The target is a STAS domain-containing protein from Oceanidesulfovibrio marinus: MDVESNDLPTRRVHWRGDLVGDASGQIAQILDEAAENGLCELVLDIAGVEMVDSRGLSQLIGLGLALQREGGRLTIANPKSEIAALLAEMRLDSQFEVQEP

The starting design is a 79-residue minibinder: SKIWDKISARNLAILAGAALNALIELRKIAKIKDKKEAEKRRKKVLDEFAKEYNKVLGKEKDKEEAYKFLLEIYDFLNN

Modelled complex:
Amino acid sequence: MDVESNDLPTRRVHWRGDLVGDASGQIAQILDEAAENGLCELVLDIAGVEMVDSRGLSQLIGLGLALQREGGRLTIANPKSEIAALLAEMRLDSQFEVQEP
Amino acid sequence: SKIWDKISARNLAILAGAALNALIELRKIAKIKDKKEAEKRRKKVLDEFAKEYNKVLGKEKDKEEAYKFLLEIYDFLNN
């Protein structure tokens, strides 16, 4: 049963650095903290991301899929326009909520 | 969903990210008109994903499981 819960607490986290290459360390830290604090909507603020490649963006989406499996969800907040366009090009904005500035 | 449910959240994030990157490349390759070039690139993408999959999970030469996982990610993203 898929239950959309309005009771999920919201956690807001800033992504540090750019989304290029191997992002697994920061993703693992985010997942470890989510496990400690329970099921949540994670709002990941990427306003500071200036450079992105497909590997970095794909790993971010992998984070969203892992959160979804655990009953949470990922919201990507404040993407610069080129990053938002990449998400739309990959049709990933239909899988995860994207909050533009 | 069988493989998807059996791996740690950490490994799921890593491998789902790798799978998505592979699927993006396969989508680009599907637009290539030259069938010989497309097949060569497709094979490289799939081989590289299978190697990463087995390395992350500590499994020996199991391309079948890697491809099954790739399909599970594809199905999830299209449903």
């Amino acid at each position: 049963m898929d239950v959309e819960s309005n009771d999920l607490p919201t956690r807001r986290v800033h992504w540090r650095g750019d989304l290029v290459g191997d992002a697994s360390g920061q993703i693992a830290q985010i997942l470890d903290e989510a496990a400690e604090n329970g099921l949540c909507e994670l709002v990941l603020d990427i306003a500071g991301v200036e450079m992105v490649d497909s590997r970095g963006l794909s790993q971010l989406i992998g984070l969203g899929l892992a959160l979804q499996r655990e009953g949470g969800r990922l919201t990507i907040a404040n993407p610069k326009s080129e990053i938002a366009a990449l998400l739309a090009e990959m049709r990933l904005d239909s899988q995860f909520e994207v909050q533009e500035p | 969903s069988k493989i998807w449910d059996k791996i740690s959240a950490r490994n799921l994030a890593i491998l789902a990210g790798a799978a998505l990157n592979a699927l993006i490349e396969l989508r680009k390759i599907a637009k290539i008109k030259d069938k010989k070039e497309a097949e060569k690139r497709r094979k490289k993408v799939l081989d590289e994903f299978a190697k990463e999959y087995n390395k992350v999970l500590g499994k020996e030469k199991d391309k079948e499981e890697a491809y099954k996982f790739l399909l599970e990610i594809y199905d999830f993203l299209n449903n």

The site is mostly helical, with hydrophobic target residues I61, L65 and M90 alongside polar S54, S58 and R69. The binder meets it with helix 1, helix 3 and an N-terminal loop. All structures and binding outcomes here are predicted, not measured. Each trial modifies the parent sequence, meaning the best design so far.

Trial 1 is A13->N in helix 1, where alanine lightly touches target I27, L31, G62, L63 and A66. It is predicted to leave the binder binding less tightly. No reliable pose emerges, but this largely nonpolar spot may be ill suited to a bigger, polar amide.

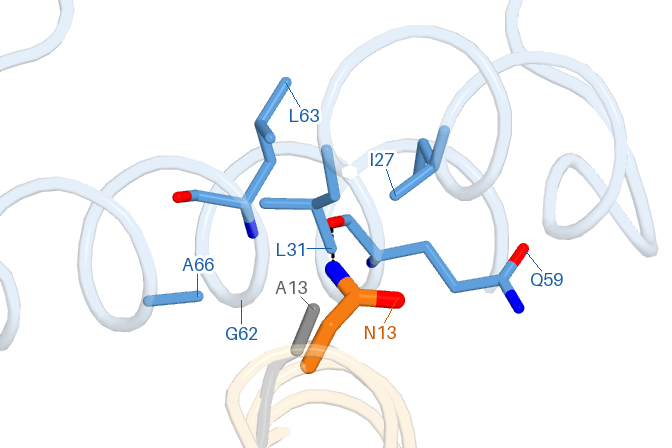
A13->N beside target I27, L31, G62, L63 and A66, with the old side chain gray, the new one orange and target residues blue. The close-ups each come from a single predicted structure, whose polar contacts are dashed; the discussion ignores those that don't recur across predictions.

Trial 2 is I73->L in helix 3, where isoleucine rests against target L65. The variant is predicted to bind less strongly than the parent sequence. Its placement is uncertain; since the two residues are isomers, shape presumably matters.

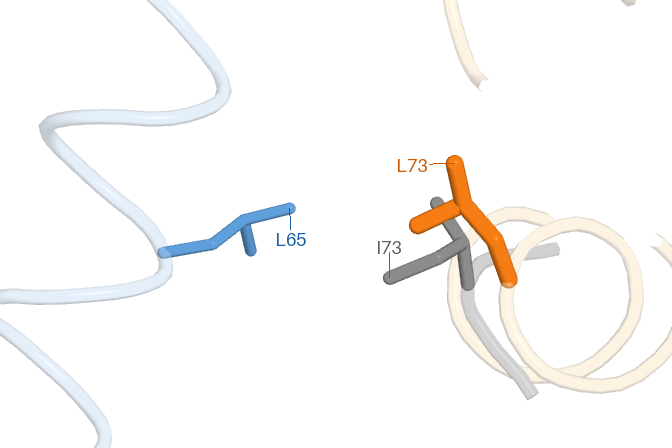
I73->L beside target L65.

Trial 3 combines L12->I, G17->V and L77->T. Binder L12 lies against target A66 and R69, G17 grazes target S58, Q59 and G62, and L77 meets target Q95 through packing and a backbone hydrogen bond. With these substitutions, the predicted interaction is severely undermined. The complex cannot be modelled confidently, and no single substitution can be blamed.

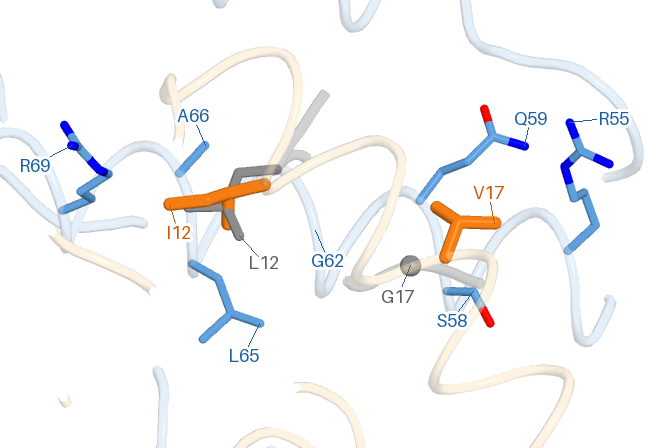
L12->I and G17->V near target S58, Q59, G62, A66 and R69.

Trial 4 pairs A13->D, beside target L31 and L63, with I73->L, against target L65. The pair is computed to reduce affinity greatly, and gives no dependable pose. I73->L already hurts alone, and burying a carboxylate at position 13 plausibly adds to the cost.

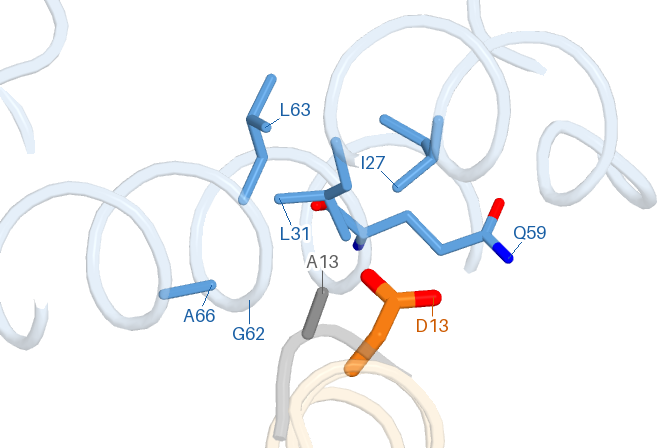
A13->D among target I27, L31, G62, L63 and A66.

Trial 5 is L20->T in helix 1, where leucine contacts target S58 and I61. In a word, the prediction is better, and T20 joins the parent sequence. Threonine keeps these partners, while binder L12 gains packing against target L65 and binder N21 a backbone hydrogen bond with target S58. The smaller side chain may let the helix settle closer.

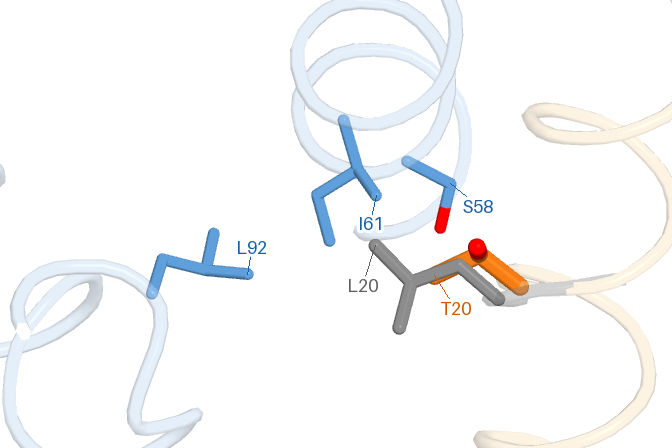
L20->T near target S58, I61 and L92.

Trial 6 combines R10->H and G17->L. In the starting design, R10 contacts target A28 and forms a salt bridge with target D32, while G17 skims target S58, Q59 and G62. Introduced into this binder, the pair is a large setback for predicted binding. No trustworthy pose results. Both variants that enlarge G17 fare badly, suggesting little room there, though neither isolates it.

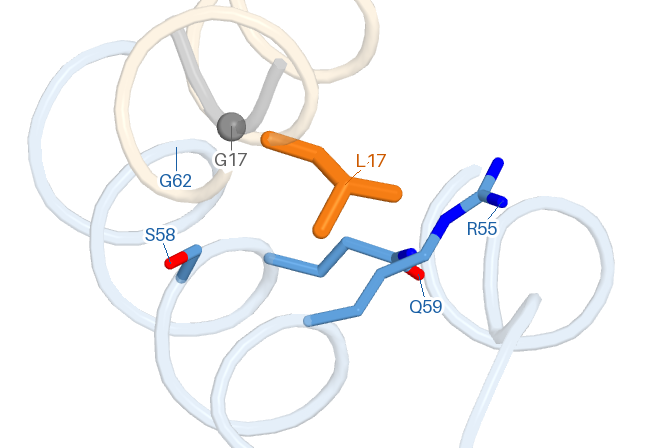
G17->L, overlaid on the earlier design's pose, near target R55, S58, Q59 and G62.

Trial 7 is L12->T, at a leucine now nestled against target L65, A66 and R69. It is expected to leave the binder holding the target far less tightly. The new contacts are unresolved, but a shorter, more polar residue would likely cover this patch poorly.

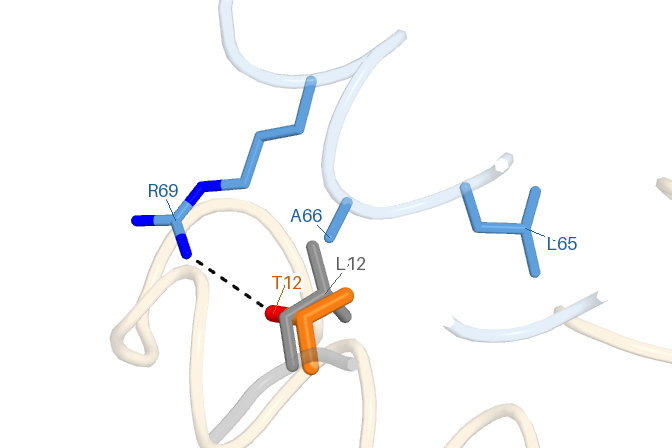
L12->T beside target L65, A66 and R69.

Trial 8 combines W4->I and A30->S. Loop residue W4 touches target L65 and makes a backbone hydrogen bond with target R69; A30, in helix 1, has no lasting target contact. The variant is predicted to bind more strongly than the parent sequence, and both substitutions are carried forward. I4 keeps the hydrogen bond without the L65 packing, and S30 still has no steady partner. These contacts do not explain the gain.

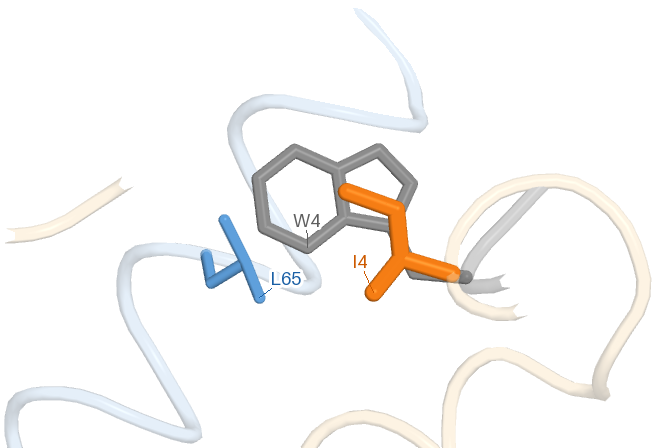
W4->I near target L65.

Trial 9 pairs I4->L, at the backbone link to target R69, with T20->L, against target S58 and I61. Due to these substitutions, the modelled interaction is greatly weakened, and its geometry is uncertain. Undoing trial 5 probably contributes, though I4->L may too.

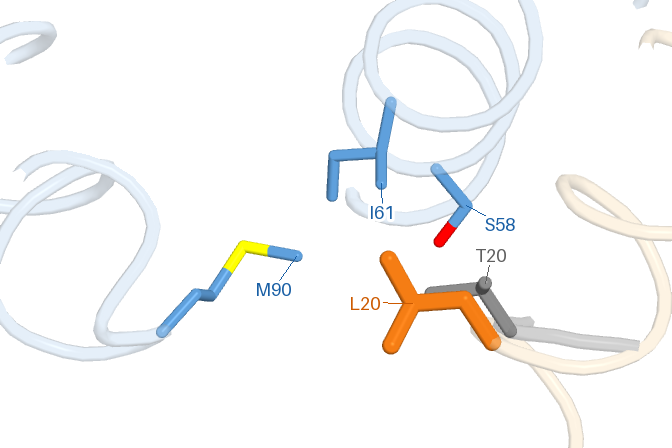
T20->L near target S58, I61 and M90.

Trial 10 is L12->I alone, at the contact with target L65, A66 and R69. For the complex, this is predicted to be a strongly affinity-reducing change. No convincing pose is found. Isoleucine, like threonine, branches at the beta carbon, so the patch appears to need leucine's shape as well as its hydrophobicity.

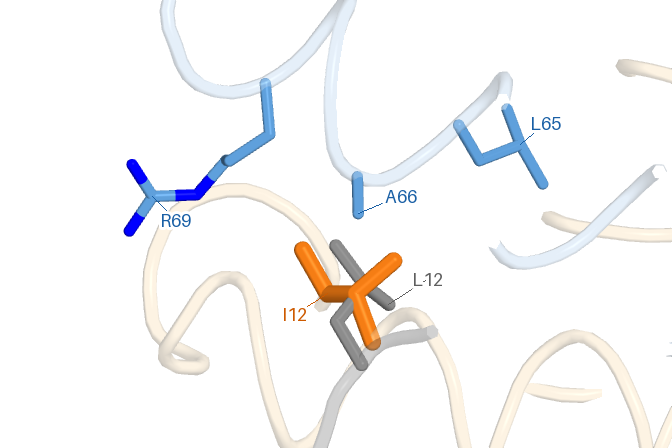
L12->I beside target L65, A66 and R69.

Trial 11 is A9->H, early in helix 1, where alanine sits against target E70. Summed up briefly, the computed result is much worse. Histidine keeps that contact and adds a hydrogen bond to E70, so the contacts leave the loss unexplained. An extra hydrogen bond does not guarantee a better design.

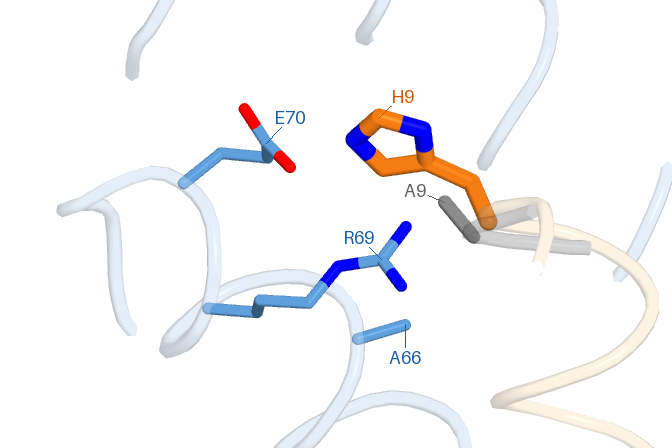
A9->H near target A66, R69 and E70.

Trial 12 combines D5->E, I7->L and N21->Y. In the loop, D5 brushes target R69 and I7 makes a backbone hydrogen bond with it. In helix 1, N21 hydrogen-bonds to target S54, leans on R55 and has a backbone hydrogen bond with S58. Introduced together, these are an improvement for predicted binding, and all enter the parent sequence.

The loop contacts are unchanged, while Y21 gives up asparagine's hydrogen bonds and lies against target S54 and R55. Binder T20 now reaches target L92, and binder R27 hydrogen-bonds to the backbone of target M90. The broad aromatic ring may help seat helix 1, but its contribution is not isolated.

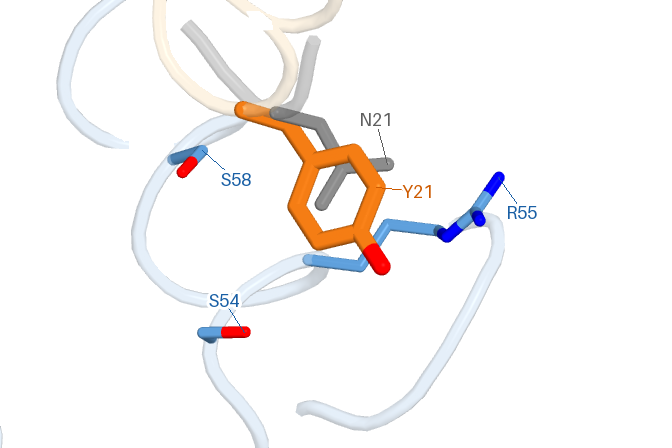
N21->Y beside target S54, R55 and S58.

Trial 13 combines A9->F, R10->L and F76->I. A9 now grazes target L31, A66 and R69, R10 contacts target A28, and F76, in helix 3, covers target L65 and Q68. The set is expected to leave the binder less tightly bound. F9 packs against target L31, A66, L67 and E70, and L10 retains A28, but I76 only skims target L65 and Q95. Despite gains elsewhere, binder L12, T20 and R27 lose their respective links to target L65, L92 and M90. Those losses may outweigh the new packing.

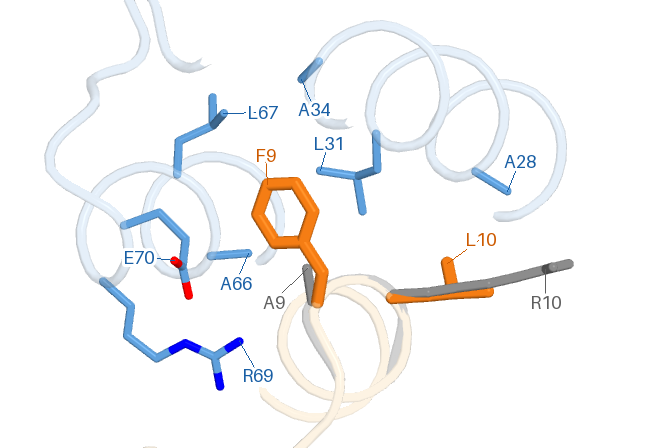
A9->F and R10->L near target A28, L31, A66, L67 and E70.

Trial 14 is I73->H, at a residue now only just touching target L65. The variant is predicted to bind far less strongly than the parent sequence. Histidine lightly contacts target I61 and L65, and binder T20 loses target L92. Together with trial 2, this suggests that isoleucine's shape matters, perhaps for the binder's own helix packing.

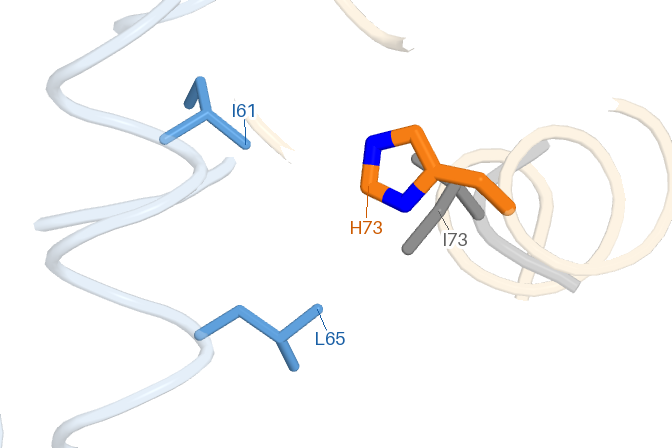
I73->H near target I61 and L65.

Trial 15 combines R27->F and F76->N. Besides bonding to the target M90 backbone, R27 lies against target R91 despite their like charges; F76 covers target L65 and Q68. Due to this pair, the computed interaction is undermined. F27 has no stable partner, and N76 retains only L65. Although contacts form elsewhere, binder T20 and I24 lose target L92 and M90 respectively, suggesting that this end of the interface loosens.

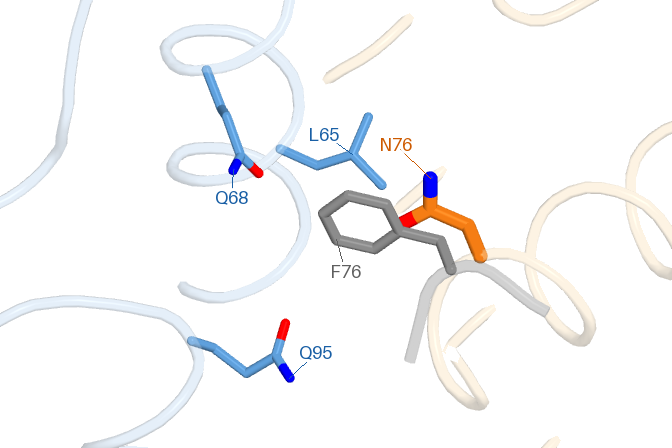
F76->N near target L65, Q68 and Q95.

Trial 16 combines Y21->R, R27->L and L77->I. Y21 contacts target S54 and R55, R27 target M90 and R91, and L77 target Q95. The combination is expected to reduce affinity sharply. R21 lies against R55 and has a backbone hydrogen bond with target S58, L27 disengages, and I77 merely brushes target M90, L92 and Q95. Binder T20 again loses L92. Lost packing and repulsion between R21 and target R55 could both contribute.

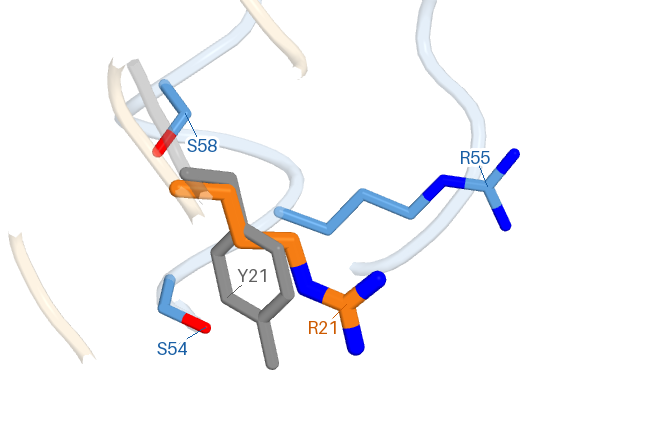
Y21->R beside target S54, R55 and S58.

Trial 17 is E5->D, at a loop residue grazing target R69. In a word, the prediction is neutral, and the parent sequence keeps E5. Aspartate makes the same glancing contact, which suggests that the gain in trial 12 owes more to I7->L, N21->Y or both.

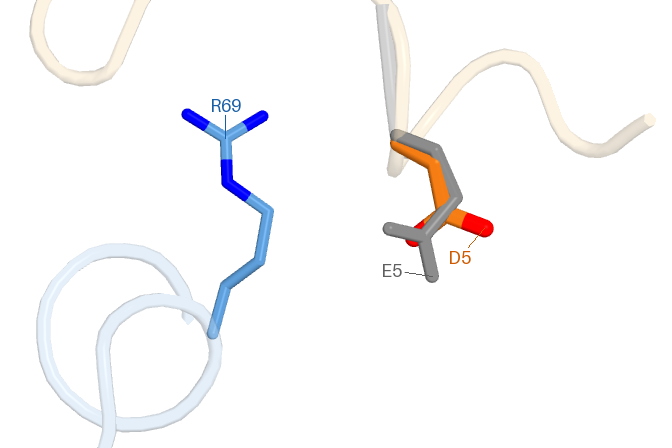
E5->D near target R69.

Trial 18 is R27->Y, at the contact with target M90 and R91. Introduced into this binder, it is a setback for predicted binding. Tyrosine finds no steady partner. Binder Y21 gains a backbone hydrogen bond with target S58, but binder T20 and L77 lose their packing against target L92 and Q95. Every replacement of R27 loses its target contacts, so arginine's reach and hydrogen bonding probably outweigh the nearby like charge.

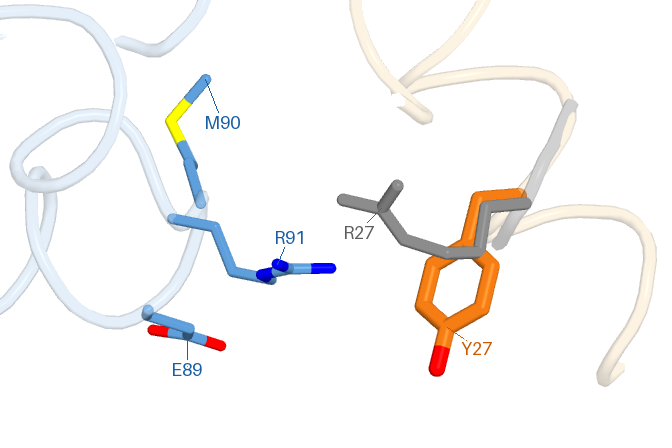
R27->Y near target E89, M90 and R91.

The best design comes from trial 12. It carries W4->I, D5->E, I7->L, L20->T, N21->Y and A30->S, has a confidently modelled interface, and is predicted to bind far better than the start.

Its sequence is: SKIIEKLSARNLAILAGAATYALIELRKISKIKDKKEAEKRRKKVLDEFAKEYNKVLGKEKDKEEAYKFLLEIYDFLNN

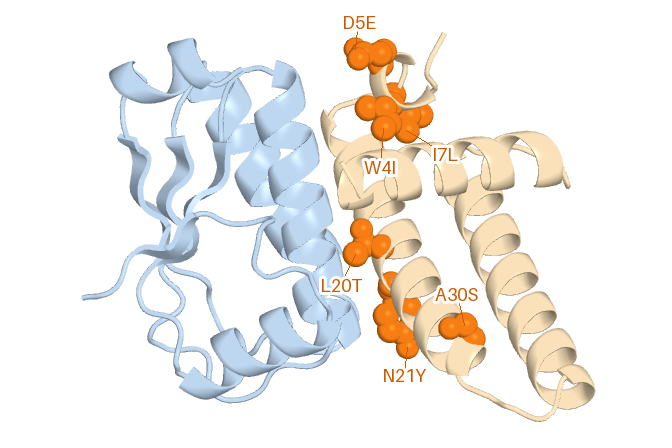
The final complex, with the target pale blue, the binder pale orange and side chains that differ from the start as orange spheres.

Against this target, the predictions favor a closely fitted helix 1. They prefer leucine at binder position 12, against target L65, A66 and R69, and compact threonine at 20, against target S58, I61 and L92. Arginine at 27 reaches the target M90 backbone, while hydrophobic binder I24 covers target M90 and L92. Tyrosine at 21 appears to suit target S54 and R55, though it is tested only in combination. Around this helix, binder positions 4 and 7 make backbone hydrogen bonds with target R69, aromatic F76 covers target L65 and Q68, and L77 meets target Q95. Either acidic residue serves at position 5.

The predictions disfavor beta-branched residues at binder position 12, larger polar residues at 13, histidine at 9, and the tested replacements of R27 and I73. Bulk at 17 and smaller side chains at 76 also look best avoided, although that evidence comes only from combined substitutions.